# Redesigning a minibinder against a winged helix-turn-helix regulator

The target is a bacterial winged helix-turn-helix transcriptional regulator.

Target sequence: MNNQIALSHDLLEFVKSIASETRMSILLLFLDGQERTVSQITEAINLRQPTTSEHLAVMKRSGVLTSEKRGKEVYYRPNRLRIAQQLEYLSSLLKQCCAE

Starting binder: DVKEWLKETLRNVIKFILSIDPDAEEEAKLLIKAIVNASAFVLQEKGYSLKEIKEFLKELLEEAEEVKEELKEKYKKKKQ

Predicted structure:
Amino acid sequence: MNNQIALSHDLLEFVKSIASETRMSILLLFLDGQERTVSQITEAINLRQPTTSEHLAVMKRSGVLTSEKRGKEVYYRPNRLRIAQQLEYLSSLLKQCCAE
Amino acid sequence: DVKEWLKETLRNVIKFILSIDPDAEEEAKLLIKAIVNASAFVLQEKGYSLKEIKEFLKELLEEAEEVKEELKEKYKKKKQ
Repeated sequence: MNNQIALSHDLLEFVKSIASETRMSILLLFLDGQERTVSQITEAINLRQPTTSEHLAVMKRSGVLTSEKRGKEVYYRPNRLRIAQQLEYLSSLLKQCCAE
Repeated sequence: DVKEWLKETLRNVIKFILSIDPDAEEEAKLLIKAIVNASAFVLQEKGYSLKEIKEFLKELLEEAEEVKEELKEKYKKKKQ
């Protein structure tokens, strides 16, 4: 039984991934439901592609985004189930810590 | 109810941060925005329309700013 009230490594990585102005802008692109390539994301947020790729790597490592290769292109999309799971975990921890 | 759950989560995040450091306004603002934005995808997973999501996010952000200011004053007084 895990009774500890501490941020796990996974939860901490998740929080750090979404607590960035640039990565929030990237994430919000996906609210329309469309998957996007690195080039499409780069164009939408007005960054250089190497910088975009670095942000996407952070977001993929944290589980906020997933990717799939389709032919010669890699498409990114939000991992909505994982996002919900991490926020639920955070909510549970804070409920134990901050009851009232 | 997922909307109430998200409001409670955000309130508790703000409480947690400001109880530790009531002067951590920029950190609180950043995390509020991050959780509000992530909440959109939770609602989308639950089947809410884009219009419903945008309306709730606006409500959530406004409520969070009010809670942040209230708790900032509360915890500053306790530190004195």

All structures and effects on binding described here are computed predictions, not measurements.

## 1. N37W

Asn37, in the binder's second helix, rests against target Leu28. Replacing it with tryptophan is predicted to be damaging. Trp37 reaches target Met24 as well as Leu28, but binder Leu50 loses target Leu31. The large ring may shift how the binder sits.

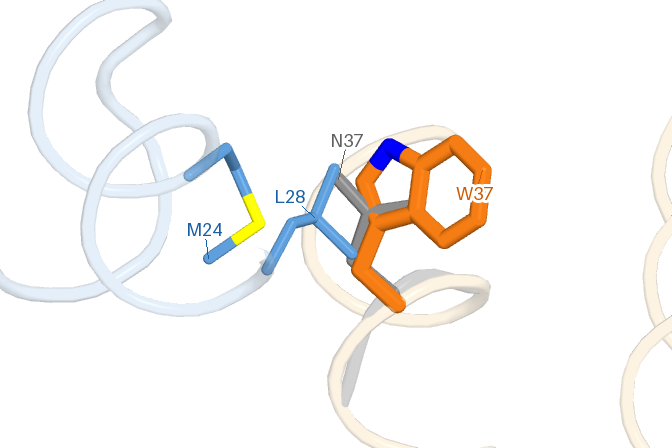
N37W beside target Met24 and Leu28, with the old side chain in gray, the new one in orange and target residues in blue. Only one of the repeated predictions is pictured each time, with dashes for its possible hydrogen bonds; only those that persist from model to model count as bonds in the text.

## 2. E45Y

Binder Glu45, further along helix 2, packs against target Arg80. With tyrosine here, the candidate comes out ahead in the prediction and becomes the best design so far. Tyr45 keeps Arg80 and adds target Leu81, while binder Asn12 and Val42 gain target Cys98 and Ile83, respectively. An aromatic ring probably covers the leucine and the arginine's hydrocarbon stem better than glutamate does.

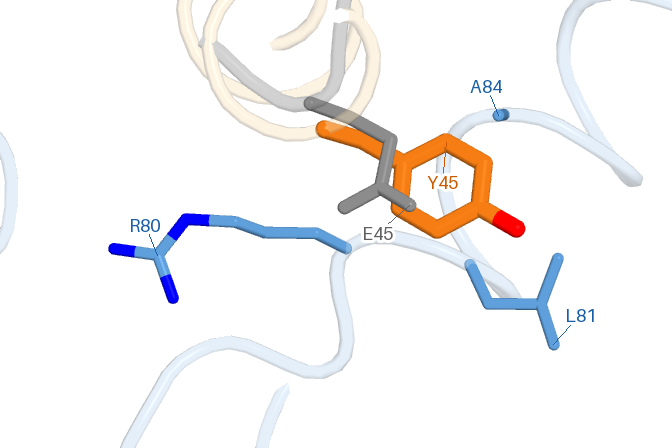
E45Y with target Arg80, Leu81 and Ala84.

## 3. N37L/S39L/L50Y

Binder Asn37 now lies against target Met24 and Leu28, Ser39 grazes target Leu87, and Leu50, in helix 3, meets target Leu31. The candidate falls far behind in the prediction. Leu37 adds target Leu27 and Leu31, Leu39 packs against Leu87, and Tyr50 keeps Leu31, but binder Lys33 loses its salt bridge to target Glu21. The combined bulk may displace the helix, though no single replacement can be blamed.

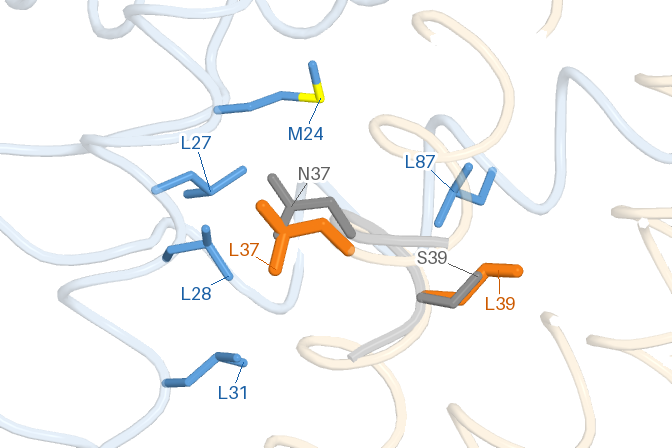
N37L and S39L with target Met24, Leu27, Leu28, Leu31 and Leu87.

## 4. A34K

Binder Ala34, in helix 2, nestles against target Ile18 and Ala19. Lysine is predicted to be severely damaging. It retains those partners, reaches target Met24 and pairs with target Glu21, but binder Leu30 loses both Ala19 and Glu21. The site probably needs a small side chain for close approach, and a new salt bridge does not compensate.

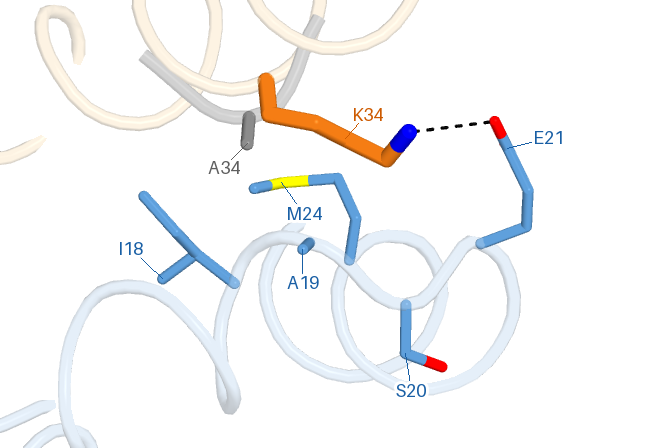
A34K with target Ile18, Ala19, Ser20, Glu21 and Met24.

## 5. W5E/N37V/V42A

Trp5, in the binder's first helix, covers target Leu87, Glu88 and Ser91. Binder Asn37 meets target Met24 and Leu28, and Val42 meets target Ile83 and Ala84. The replacements are predicted to be tolerated, with no clear gain, and are not kept. Glu5 only brushes Ser91 and Ala42 retains just Ala84, while Val37 adds target Leu27. Either the lost packing matters little or gains elsewhere offset it.

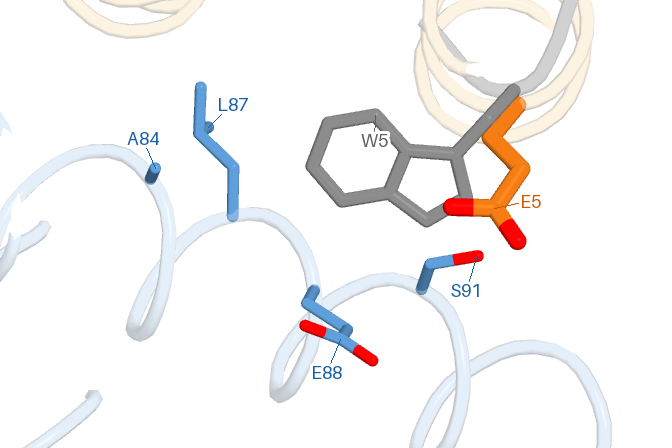
W5E with target Ala84, Leu87, Glu88 and Ser91.

## 6. F41M

Binder Phe41, in helix 2, occupies a pocket lined by target Leu27, Phe30, Leu31, Pro78, Arg80 and Ile83. Methionine comes out behind in the prediction. It keeps the lining except for Phe30, suggesting that a flexible hydrophobic chain fills this space less well than a flat ring.

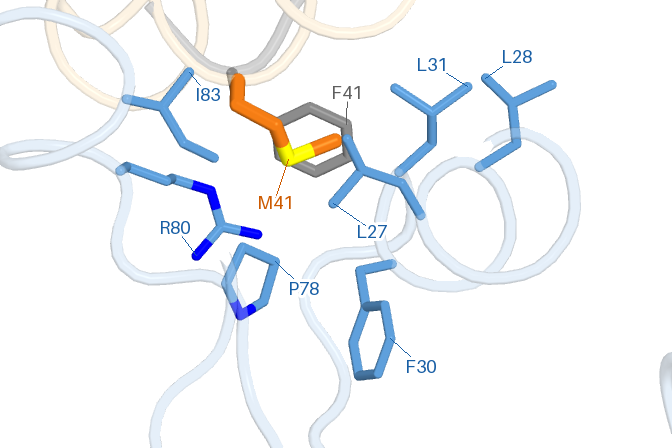
F41M with target Leu27, Leu28, Phe30, Leu31, Pro78, Arg80 and Ile83.

## 7. W5R/A38L/Y45E

Binder Trp5 covers target Leu87, Glu88 and Ser91, Ala38 in helix 2 lightly touches target Ile18, Ile83 and Leu87, and Tyr45 lies on target Arg80 and Leu81. The prediction puts this candidate far behind. Arg5 trades its packing for a salt bridge to Glu88, and Glu45 keeps the tyrosine's partners. Leu38 presses into its neighbors and target Phe14 and Leu27, while binder Ala34 loses target Ala19. Undoing E45Y probably costs something, and crowding at 38 may too.

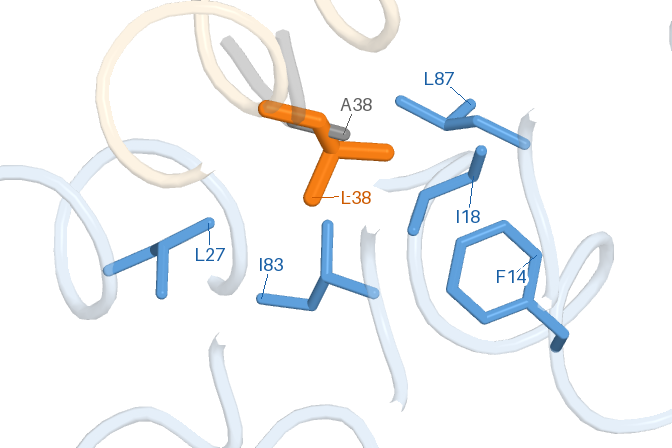
A38L with target Phe14, Ile18, Leu27, Ile83 and Leu87.

## 8. E8V

Binder Glu8, in helix 1, only skims target Lys95. Valine is predicted to be neutral and is not carried forward. It has no lasting contact with the target, so this peripheral position seems to contribute little in this design.

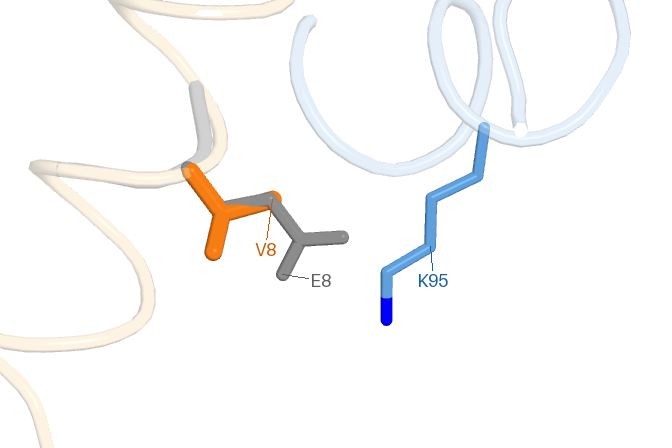
E8V with target Lys95.

## 9. E8N/T9N/A40N

Binder Glu8 and Ala40 lightly touch target Lys95 and Leu31, respectively, while Thr9 packs against target Ser91 and hydrogen-bonds to it. Together the replacements are predicted to be highly damaging. The binder cannot be placed reliably, so there are no new contacts to interpret. Asparagine favors helices poorly and might unsettle helices 1 and 2, but that remains conjecture.

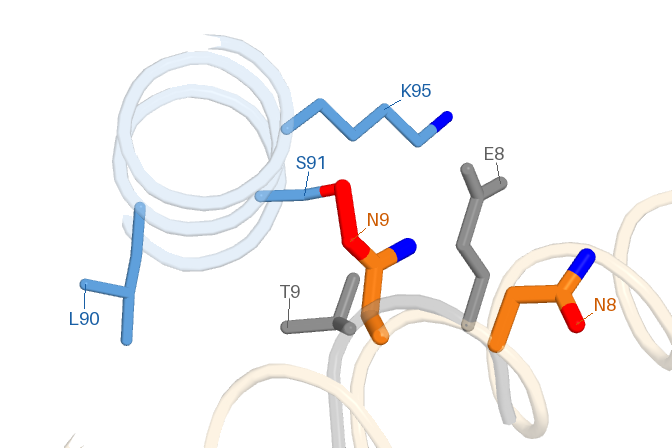
T9N and E8N with target Leu90, Ser91 and Lys95.

## 10. N12P

Binder Asn12, within helix 1, rests on target Leu94 and Cys98. Proline comes out far behind in the prediction. Pro12 meets target Lys95 instead, binder Trp5 loses target Leu87 and Ser91, and binder Thr9 swaps its hydrogen bond to Ser91 for one involving the backbone. Proline lacks the amide hydrogen a helix needs and probably distorts this one.

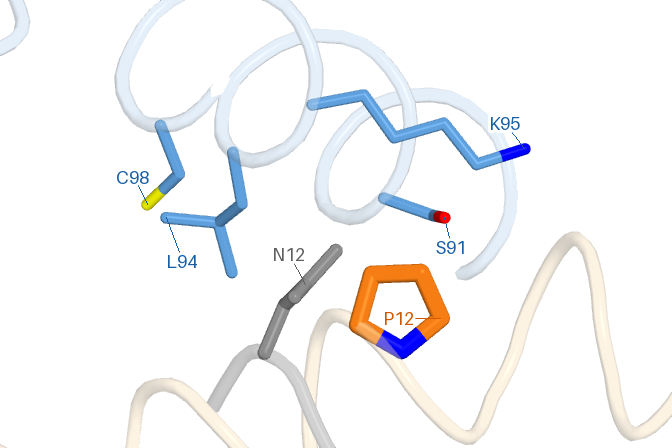
N12P with target Ser91, Leu94, Lys95 and Cys98.

## 11. F41W

Binder Phe41 sits among target Leu27, Phe30, Leu31, Pro78, Arg80 and Ile83. A large loss is predicted for tryptophan. It touches the same residues, but binder Gln44 loses its hydrogen bond to the backbone of target Leu31. Alongside the methionine result, this suggests a pocket selective for shape, which the bigger ring overfills.

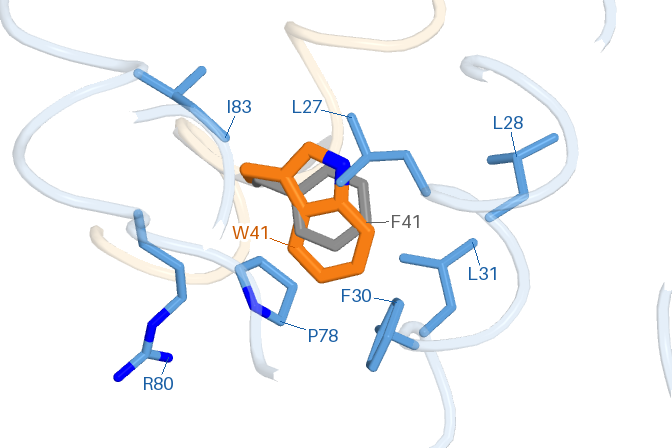
F41W with target Leu27, Leu28, Phe30, Leu31, Pro78, Arg80 and Ile83.

## 12. L6A/K33R/A38L

Binder Leu6 grazes target Leu87, Lys33 pairs with target Glu21 and lies on Met24, and Ala38 skims target Ile18, Ile83 and Leu87. This combination is predicted to be strongly damaging. Ala6 leaves the interface, Arg33 preserves the lysine's interactions, and Leu38 packs more extensively, reaching target Phe14. As in candidate 7, binder Ala34 loses target Ala19. Leu38 may prop the helix away, although it is never tested alone.

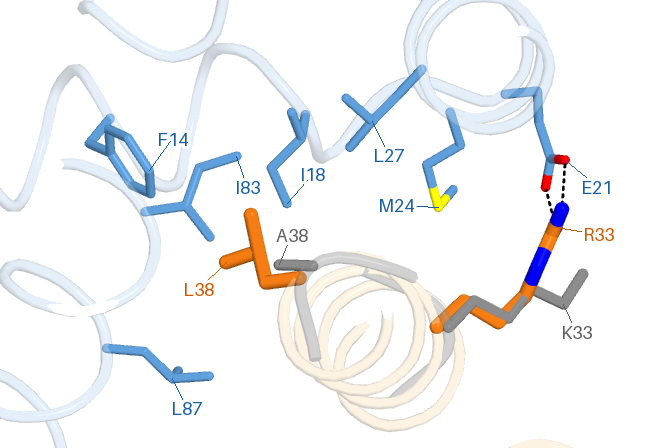
A38L and K33R with target Phe14, Ile18, Glu21, Met24, Leu27, Ile83 and Leu87.

## 13. S39Q/Q44D/L50K

Binder Ser39 brushes target Leu87, Gln44 hydrogen-bonds to target Arg80 and the backbone of target Leu31, and Leu50 packs against that same leucine. The candidate lands far behind in the prediction. Gln39 remains marginal, Asp44 forms a salt bridge with Arg80 but loses the backbone bond, and Lys50 turns to target Asp32, hydrogen-bonding to its backbone. These new polar contacts seem a poor exchange for the hold around Leu31.

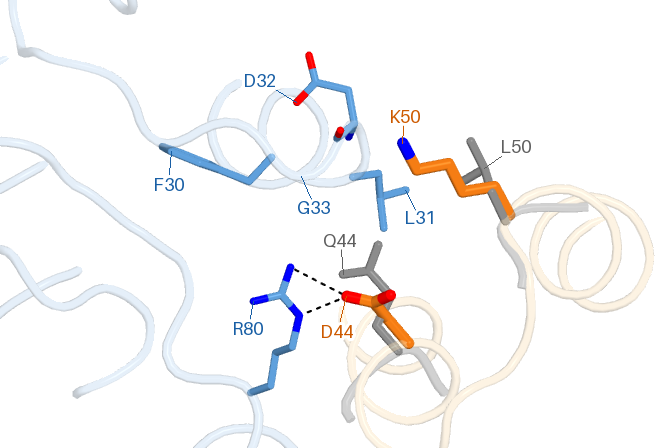
Q44D and L50K with target Phe30, Leu31, Asp32, Gly33 and Arg80.

## 14. V13G/I32G/N37T

Binder Val13 packs against target Leu94, Ile32 has no persistent target partner, and Asn37 meets target Met24 and Leu28. The set is predicted to be advantageous and becomes the best design so far. Gly13 only grazes Leu94, Gly32 stays out of contact, and Thr37 adds target Leu27. Binder Ile35 and Ala40 gain packing on target Leu87 and Leu31, respectively. Smaller side chains may let the helices settle differently, but credit cannot go to threonine alone, since Val37 also reaches Leu27 in a candidate with no predicted gain.

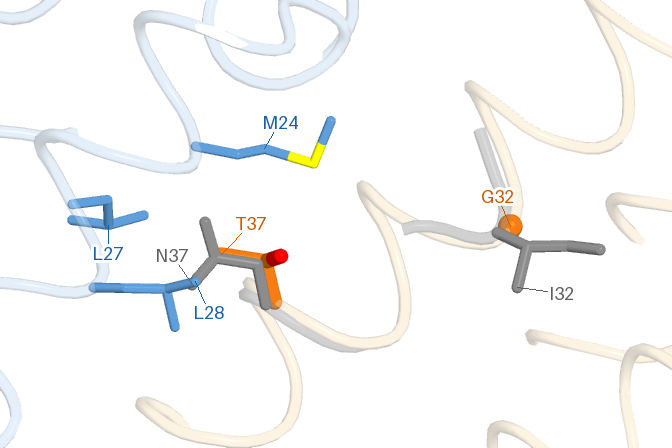
N37T and I32G with target Met24, Leu27 and Leu28.

## 15. L6M/A38Y/L50D

Binder Leu6 skims target Leu87, Ala38 lightly touches target Phe14, Ile18, Ile83 and Leu87, and Leu50 rests on target Leu31. In the prediction, this candidate comes out behind. Met6 and Asp50 make no lasting contacts. Tyr38 packs broadly and hydrogen-bonds to target Gln86, yet binder Ala34 again loses target Ala19. Crowding at 38 and lost hydrophobic cover at 50 are both plausible causes.

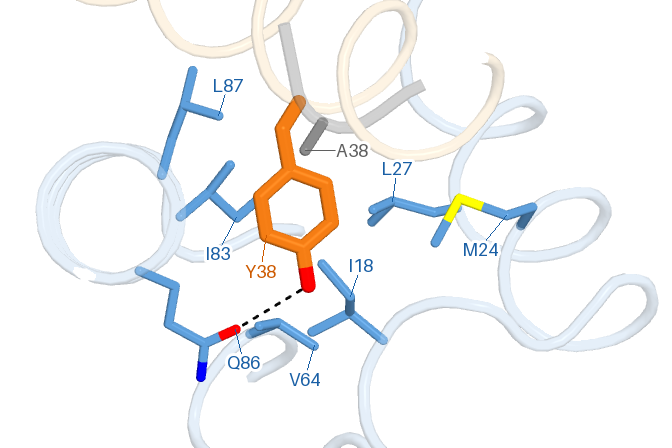
A38Y with target Ile18, Met24, Leu27, Val64, Ile83, Gln86 and Leu87.

## 16. F16M/L30I/L31F

Binder Phe16, in helix 1, covers target Leu94, Cys97 and Cys98. In helix 2, binder Leu30 meets target Ala19 and Glu21, and binder Leu31 grazes target Val15. The replacements are predicted to be tolerated without improvement and are not kept. Met16 gives up Cys97 and Ile30 gives up Glu21, while Phe31 finds target Leu90. These similarly hydrophobic side chains may simply redistribute the packing.

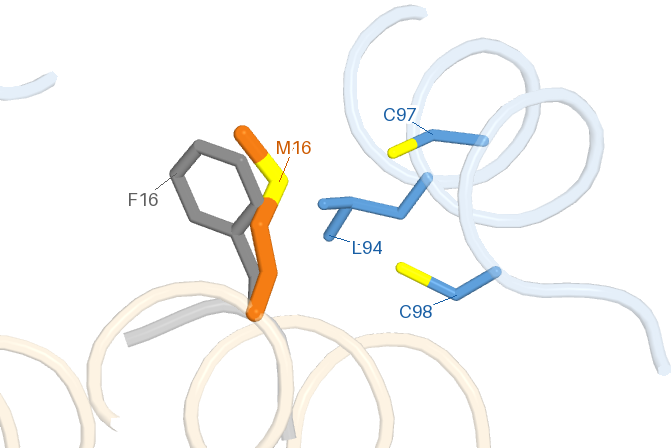
F16M with target Leu94, Cys97 and Cys98.

## 17. F41K

Binder Phe41 still fills the pocket formed by target Leu27, Phe30, Leu31, Pro78, Arg80 and Ile83. Lysine is predicted to be severely damaging, and no reliable bound arrangement emerges. Burying a positive charge among hydrophobic residues and beside an arginine is probably too costly.

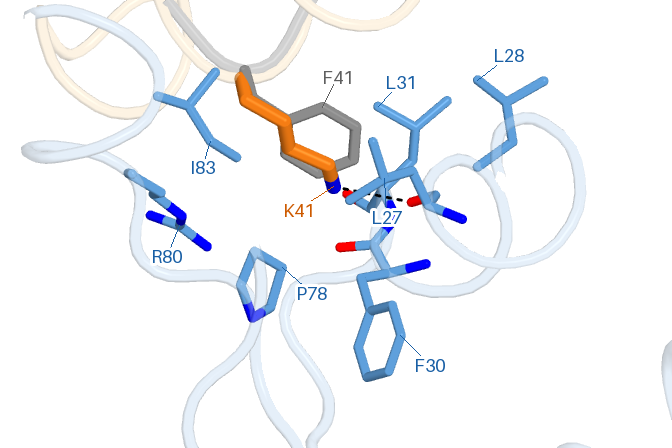
F41K with target Leu27, Leu28, Phe30, Leu31, Pro78, Arg80 and Ile83.

## The final design

Candidate 14 is the best overall, carrying V13G/I32G/N37T/E45Y. It comes out far ahead of the start in the prediction, with a confidently modelled interface.

Final binder: DVKEWLKETLRNGIKFILSIDPDAEEEAKLLGKAIVTASAFVLQYKGYSLKEIKEFLKELLEEAEEVKEELKEKYKKKKQ

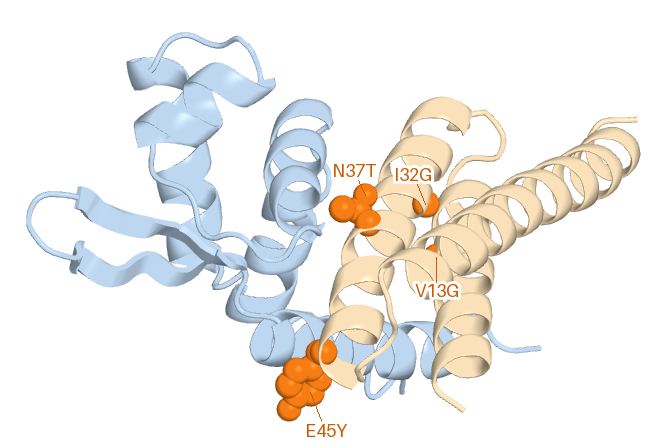
The final complex, with the target in pale blue, the binder in pale orange and side chains that differ from the start as orange spheres.

## What this target wants from a binder

The predictions favor an interface centered on binder helix 2, with phenylalanine at 41 in the pocket between target Leu27, Phe30, Leu31, Pro78, Arg80 and Ile83. Methionine, tryptophan and lysine all fare worse there. Nearby, they favor tyrosine at 45 over target Arg80 and Leu81. Gln44 and Leu50 appear worth keeping for their hold on target Leu31, though they are only replaced in combinations.

Earlier in that helix, the predictions favor small side chains: alanine at 34, probably alanine at 38, and a compact residue such as threonine at 37. Binder Lys33 supplies a salt bridge to target Glu21.

Helix 1 needs to lie undistorted along target Leu87 to Cys98, using Trp5, Thr9, Asn12 and Phe16, with some apparent latitude at 5, 8 and 16. The predictions argue against proline in this helix, charge at 41 and added bulk where helix 2 approaches closely, even when the larger residue makes new contacts.